# A minibinder against ribosome-recycling factor, mutation by mutation

The starting design is a 65-residue minibinder whose three helices lie mainly against the N-terminal helix of ribosome-recycling factor from Mycoplasma capricolum subsp. capricolum.

Target sequence: MTDLILKNAELQMKETIDAYVIHLRQIRTGKASGAILDKVMVNYYGSLMPLNQISQITTPEPNLIIIKPYDRNVITEAVGAIHKADLGLNPISDATLIRIPIAPLTEDVRKNLVKKVHKELEGYKIRIRNIRRDAIDEIKKVENISKDLISDNEDKIQQITDKFIKQLDDLTKEKERELMTI

Starting binder sequence: MTLEEERQMQKKLRKDFNEEEFAEFKQHLEPLLDAKTAEERAELRAQMREQLEIWKARIEARKAQ

Structure prediction before any mutation:
């Protein structure tokens, strides 16, 4: 019973980390990355296809994404799909490829994004601590549980909590580094 | 359904689980912990979400008797 409570708490904390990773990915760093286009779907000869499956996508410079469709005939559809995705991008096409300039972030915008990331970090830490609290409450309600076993499980959940708090901190440091570079 | 809503639903349902339902919960939980890719985890999470609805229906039926 206690092992199940601890495993469930660990999963819930892992899911909280997953959500934070997804959230941090949505915060633009001003660096060109093919990942910004992962959700773009193109009408490819009547079928919706991910842009990254029908094109070579490269970032030759930090401020530029190059998209080279394998079939030049779909360039117009690809440009339209990028616009429809409403990502705030300005694709510029020619006969063979699509260029997307990525504007660098101003220092003031970068500073505000760093503040936002740290504020959100505290929210995710609260979620982790609430999961710990609920697990401890459940452990204490287990029938015929000894005080020694409660203490052992409280120590285990604290170790798990500390691990995921550290992961949140490390993810935040990496994102902050990305925002402060370029 | 948000992760927090799902967490609260699971917590509420677990209070009324019988031994079979706890065993089923363990069977769904362990693969989620071991999942190595975002795609694998997402599929297993969807299966857990479906299973939560099944448990809800069983528990409600049991309480109506």
């Amino acid at each position: 019973m206690t092992d199940l409570i601890l495993k469930n708490a660990e999963l819930q904390m892992k899911e909280t980390i997953d959500a934070y990773v997804i959230h941090l990915r949505q915060i633009r760093t001003g660096k060109a990355s093919g990942a910004i286009l992962d959700k773009v779907m193109v009408n490819y000869y009547g079928s919706l296809m991910p842009l990254n499956q029908i094109s070579q996508i490269t970032t030759p410079e930090p401020n530029l994404i190059i998209i080279k469709p394998y079939d030049r005939n779909v360039i117009t559809e690809a440009v339209g799909a990028i616009h429809k995705a409403d990502l705030g991008l300005n694709p510029i096409s020619d006969a063979t490829l699509i260029r997307i300039p990525i504007a660098p972030l101003t220092e003031d915008v970068r500073k505000n994004l760093v503040k936002k990331v740290h504020k959100e970090l505290e929210g995710y830490k609260i979620r982790i601590r609430n999961i710990r609290r609920d697990a401890i409450d459940e452990i204490k309600k287990v029938e015929n549980i000894s005080k020694d076993l409660i203490s052992d499980n409280e120590d285990k959940i604290q170790q798990i909590t500390d691990k995921f708090i550290k992961q949140l901190d490390d993810l935040t440091k990496e994102k902050e580094r990305e925002l402060m570079t370029i | 359904m948000t992760l927090e809503e799902e967490r609260q639903m699971q917590k509420k349902l677990r209070k009324d689980f019988n031994e079979e339902e706890f065993a089923e919960f363990k069977q769904h939980l362990e693969p989620l912990l071991d999942a190595k890719t975002a795609e694998e985890r997402a599929e297993l999470r969807a299966q857990m979400r479906e299973q939560l609805e099944i448990w809800k229906a069983r528990i409600e039926a049991r309480k109506a008797q």

Binder helix 2 supplies the hydrophobic middle of the interface, where Phe25, Leu29, Leu32 and Leu33 cover the target surface from Leu4 to Leu11. Helix 1 makes mostly polar contacts, reaching target Asn8 and Gln12 as well as Asp134 and Glu138. From helix 3, Arg41 and Arg45 meet an acidic patch formed by target Glu15 and Asp18.

All structures and effects on binding described here are computed, not measured. Each variant is built on and compared with the best design so far, called the working design.

## 1. Leu3→Pro

Binder Leu3, near the start of helix 1, rests against target Glu15. Replacing it with proline is predicted to be very harmful. Pro3 makes no lasting contact, and the hydrogen bond from binder Gln10 to target Gln12 disappears. Proline probably lacks the reach to replace leucine's packing, and new contacts elsewhere do not appear to compensate.

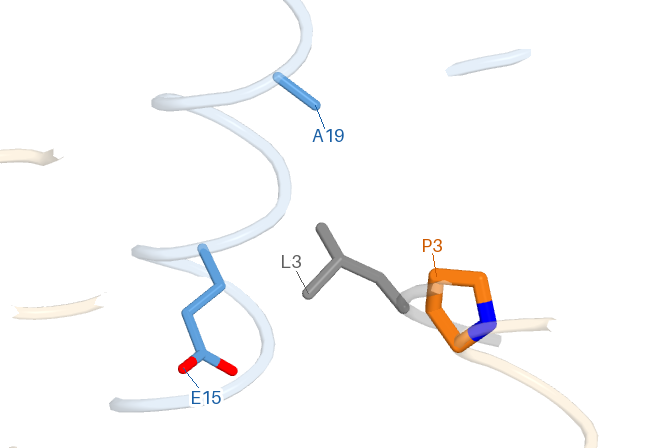
Leu3→Pro near target Glu15 and Ala19, with the old side chain in gray, the new one in orange and target residues in blue. Here and below, any dashes link polar atoms that lie close in one sampled model; a bond that most other predictions lack is treated as absent in the text.

## 2. Leu29→Met + Glu30→Pro

In helix 2, binder Leu29 sits among target Lys7, Asn8 and Leu11, while binder Glu30 only grazes that lysine. The pair of mutations is computed to be strongly unfavorable. No reliable binding mode emerges. A proline, lacking a backbone amide hydrogen, may distort this central helix, although its effect cannot be separated from that of methionine.

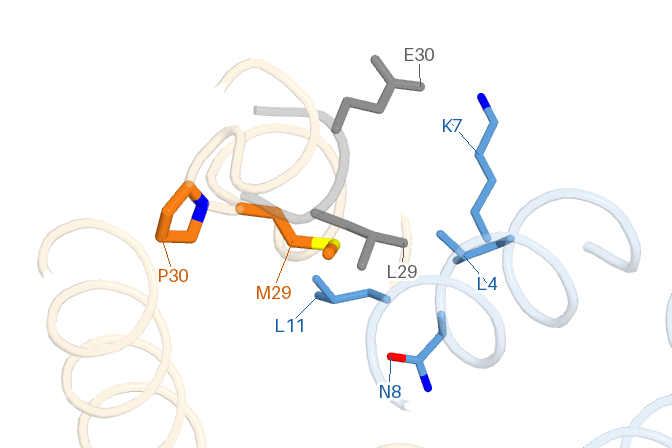
Leu29→Met + Glu30→Pro superimposed on the earlier design's pose, with target Leu4, Lys7, Asn8 and Leu11.

## 3. Phe22→Arg

Binder Phe22 lies against Met1, at the very beginning of the target chain. Arginine here is expected to enhance affinity, and the variant becomes the working design. Arg22 only brushes Met1, while binder Leu29 gains contact with target Leu4. This peripheral site may suit a polar side chain better than an aromatic ring.

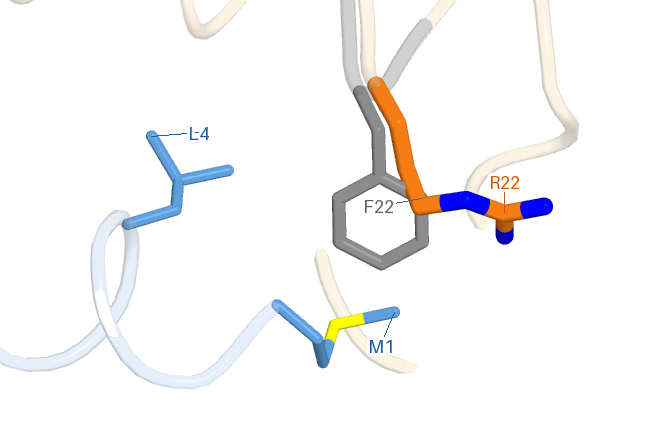
Phe22→Arg beside target Met1 and Leu4.

## 4. Arg22→Gln + Lys26→Asp

Binder Arg22 has marginal contact with target Met1, and binder Lys26 leans on target Leu4. Together the mutations are predicted to be helpful, and both are carried forward. Gln22 and Asp26 each pack against Leu4, and Asp26 forms a salt bridge with target Lys7. Elsewhere, binder Arg7 switches from target Asp134 to Glu15, and binder Glu39 pairs with target Arg25. Reversing a positive charge near Lys7 is a plausible source of the gain, but neither mutation is tested alone.

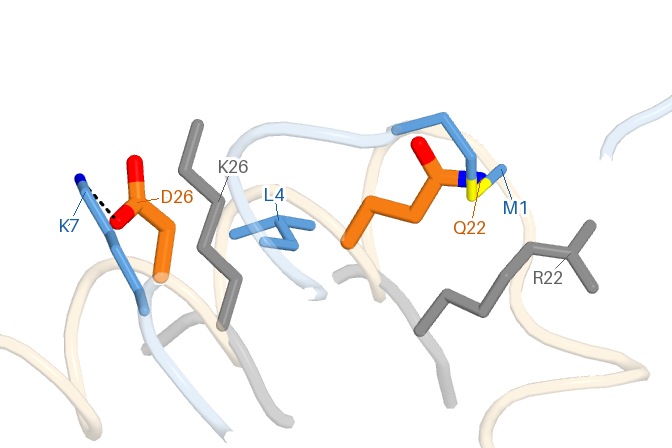
Arg22→Gln + Lys26→Asp with target Met1, Leu4 and Lys7.

## 5. Arg14→Tyr + Gln22→Lys

Binder Arg14, in helix 1, forms a salt bridge with target Glu138, and binder Gln22 contacts target Leu4. This variant is expected to reduce affinity. Tyr14 settles against target Met1 and Leu4, which Lys22 scarcely reaches, and the salt bridge is gone. The new aromatic packing seems not to repay the lost interactions, though either mutation could be responsible.

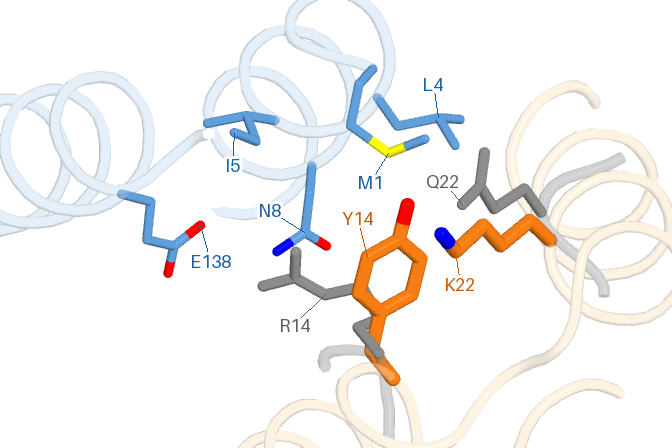
Arg14→Tyr + Gln22→Lys among target Met1, Leu4, Ile5, Asn8 and Glu138.

## 6. Leu3→His + Phe25→Tyr

Binder Leu3 touches target Glu15, while binder Phe25 covers target Leu4 and Asn8. The combination is computed to be unfavorable. Both new side chains make only glancing contact, and the binder shifts, returning its Arg7 from target Glu15 to Asp134. These more polar replacements may fit poorly where nonpolar side chains packed, but their separate effects are unknown.

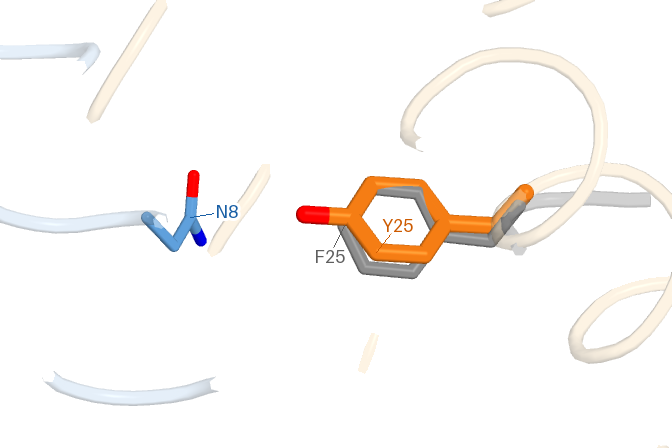
Phe25→Tyr near target Asn8, with the old binder overlaid on the new pose.

## 7. Arg14→Lys

Binder Arg14, the partner of target Glu138, is exchanged for another positive residue. A large reduction in affinity is expected. Lys14 keeps the salt bridge, yet the binder moves, separating its Gln10 from target Asn8 and its Gln22 from target Leu4. Charge alone appears insufficient: arginine's longer reach and broad guanidinium group may let it engage Glu138 without displacing the rest of the interface.

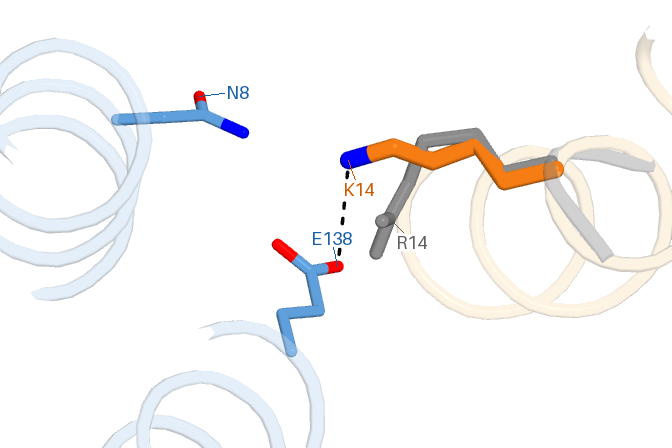
Arg14→Lys with target Asn8 and Glu138, the old binder superimposed on the new pose.

## 8. Arg45→His

From helix 3, binder Arg45 lies along target Glu15 and pairs with its charge. Histidine is predicted to be markedly harmful. His45 retains only a hydrogen bond to Glu15, and the salt bridge between binder Glu39 and target Arg25 also breaks. A shorter, mostly neutral side chain is probably a poor match for this acidic patch.

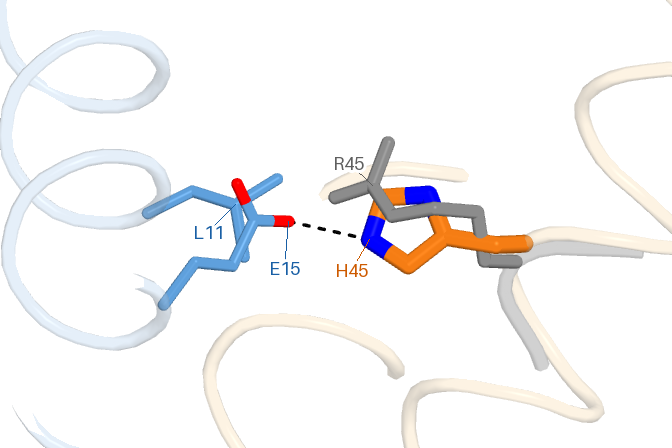
Arg45→His next to target Leu11 and Glu15.

## 9. Arg7→Ser

Binder Arg7, in helix 1, packs against target Gln12 and forms a salt bridge with Glu15. The change to serine is computed to be highly unfavorable. Ser7 hydrogen-bonds to Gln12 but provides neither the packing nor the charge pair. As at binder position 45, a hydrogen bond seems an inadequate substitute for a long cationic side chain near Glu15.

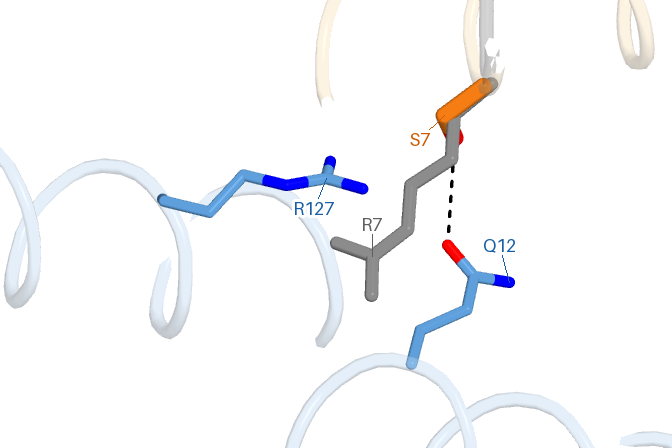
Arg7→Ser with target Gln12 and Arg127, the old binder placed on the new pose.

## 10. Glu30→Ile

In the working design, binder Glu30 forms a salt bridge with target Lys7. Isoleucine is expected to reduce affinity sharply. Ile30 merely skims target Leu4, and the binder shifts, with contact changes like those in variants 6 and 7. The likely cost is giving up a complementary charge for almost no hydrophobic packing.

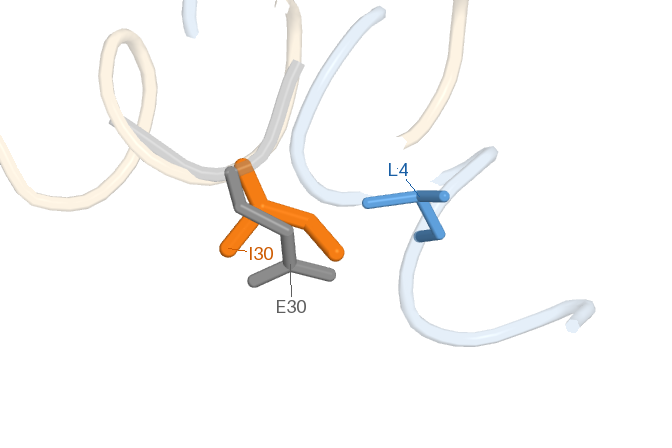
Glu30→Ile near target Leu4, with the old binder overlaid on the new pose.

## 11. Arg41→Trp

Binder Arg41, in helix 3, pairs with target Asp18 and lies against target Lys14 despite their like charges. Tryptophan here is predicted to be severely harmful. The binder can no longer be placed with confidence. Any relief of repulsion from Lys14 is presumably outweighed by the lost salt bridge or the bulk of the indole ring.

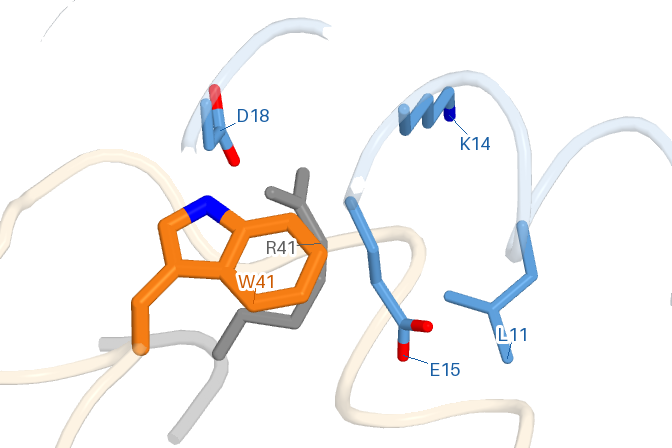
Arg41→Trp among target Leu11, Lys14, Glu15 and Asp18.

## 12. Leu3→Glu

Binder Leu3, which packs against target Glu15, becomes glutamate. The result is computed to be very unfavorable, and the bound arrangement is uncertain. Repulsion between the neighboring carboxylates may contribute. Taken with the proline and histidine variants, however, the result suggests that leucine's nonpolar packing also matters in itself.

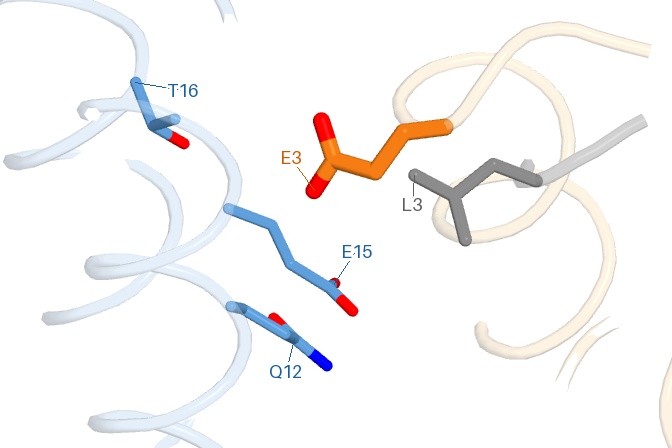
Leu3→Glu beside target Gln12, Glu15 and Thr16.

## 13. Phe25→Ile

The ring of binder Phe25, in helix 2, rests on target Leu4 and Asn8. With isoleucine in its place, affinity is expected to be greatly reduced. No dependable pose is found. A shorter, branched side chain probably cannot span the same surface. Since the tyrosine-containing variant also loses packing here, the site may need both the shape and the nonpolar edge of phenylalanine.

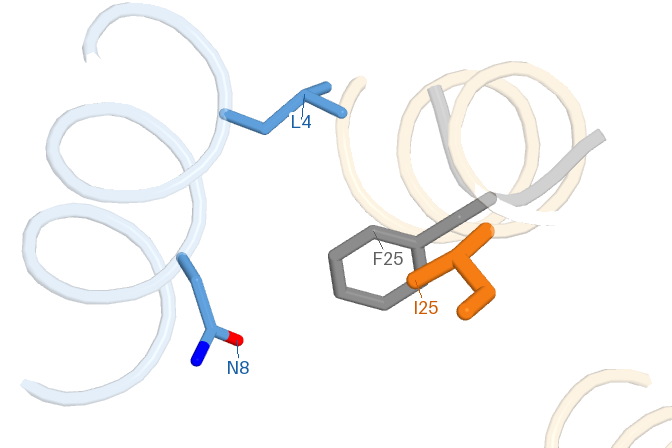
Phe25→Ile superimposed on the earlier design's pose, with target Leu4 and Asn8.

## 14. Gln10→Thr

Binder Gln10 extends from helix 1 to hydrogen-bond with target Asn8. Threonine is predicted to be harmful. Thr10 has no persistent target contact, and binder Arg7 loses its salt bridge to target Glu15, although binder Lys11 gains one to target Asp134. Threonine is probably too short to reach across the gap to Asn8.

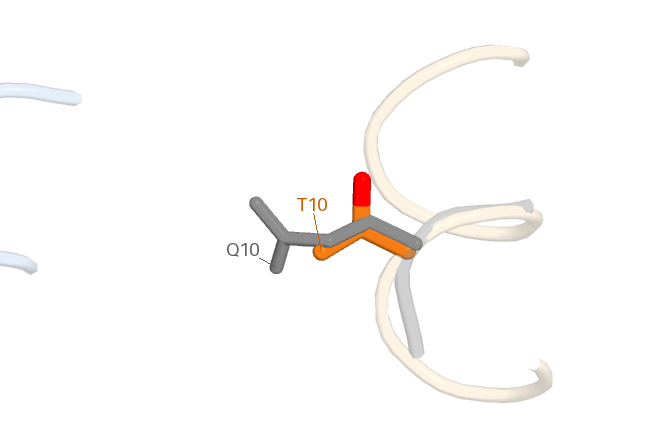
Gln10→Thr with the old binder overlaid on the new pose and no target residue near enough to draw.

## 15. Leu32→Val

Binder Leu32, in helix 2, makes a hydrophobic contact with target Leu11. Shortening it to valine is computed to be strongly unfavorable. Val32 still touches Leu11, but binder Phe25 and Leu29 lose their packing against target Asn8. Valine's smaller size and lower helix propensity may alter how the helix sits, though the contacts do not fully explain so large an effect.

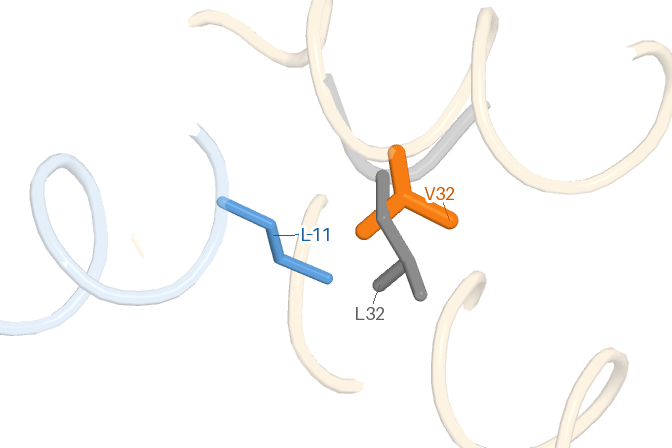
Leu32→Val against target Leu11.

## 16. Leu32→Ile + Ala38→Asp

Binder Leu32 contacts target Leu11, and binder Ala38, early in helix 3, nestles against target Asp18 and Ile22. These mutations are expected to reduce affinity substantially. The modelled complex is too uncertain to assign contacts. Asp38 would bring a negative charge beside target Asp18, while Ile32 shares valine's β-branching, so either or both could be at fault.

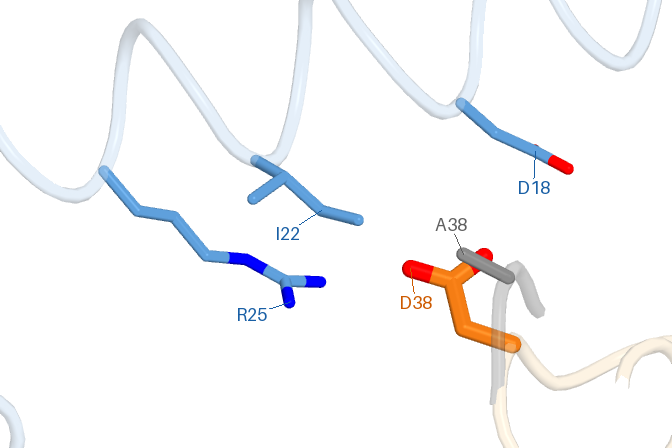
Ala38→Asp superimposed on the earlier design's pose, with target Asp18, Ile22 and Arg25.

## 17. Ala38→Pro

Binder Ala38, which touches target Asp18 and Ile22, is mutated alone. Proline is predicted to be helpful and joins the working design. Pro38 preserves those contacts and also reaches target Val21. Its ring likely covers more of this nonpolar patch, and proline is generally well accommodated in the first turn of a helix.

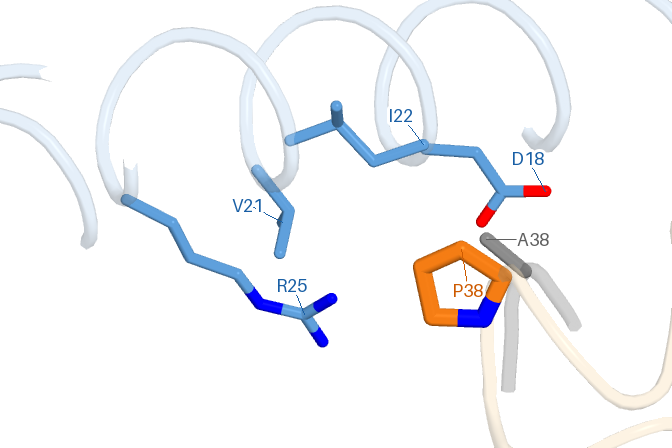
Ala38→Pro with target Asp18, Val21, Ile22 and Arg25.

## The final design and what the target favors

The best design overall carries Phe22→Gln + Lys26→Asp + Ala38→Pro, which together are expected to enhance affinity greatly over the starting design. Its interface is predicted with confidence.

Final binder sequence: MTLEEERQMQKKLRKDFNEEEQAEFDQHLEPLLDAKTPEERAELRAQMREQLEIWKARIEARKAQ

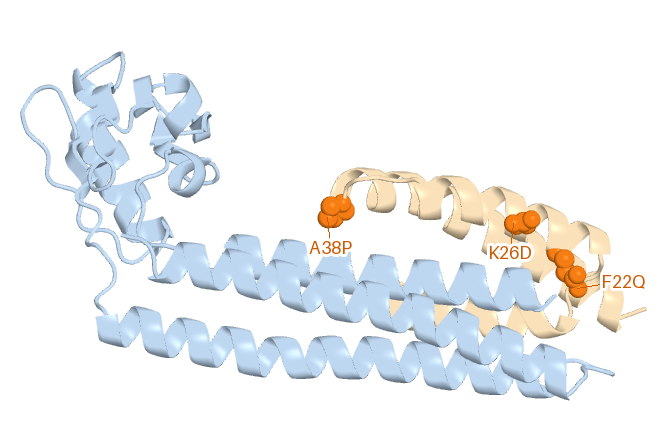
The final complex, with the target in pale blue, the binder in pale orange and side chains that differ from the start as orange spheres.

The predictions favor a closely fitted hydrophobic center, with binder Phe25, Leu29, Leu32 and Leu33 over target Leu4, Lys7, Asn8 and Leu11. Around it they favor complementary charges: binder arginines at positions 7 and 45 for target Glu15, at 41 for Asp18 and at 14 for Glu138, and acidic binder residues at 26 and 30 for target Lys7. Binder Glu39 pairs with target Arg25, although neither it nor binder Leu33 is tested by mutation.

Elsewhere on the binder, the preferred residues are leucine at position 3 against target Glu15, a long hydrogen-bonding side chain at 10 for target Asn8, a polar residue such as glutamine at 22, and proline at 38 against target Val21 and Ile22.

The predictions argue against replacing the interface arginines, even with lysine at position 14, and against β-branched residues at binder positions 10, 25, 30 and 32. They also disfavor an acidic residue facing target Glu15. An acidic residue facing target Asp18 and a proline within binder helix 2 appear best avoided too, although that evidence comes only from paired mutations.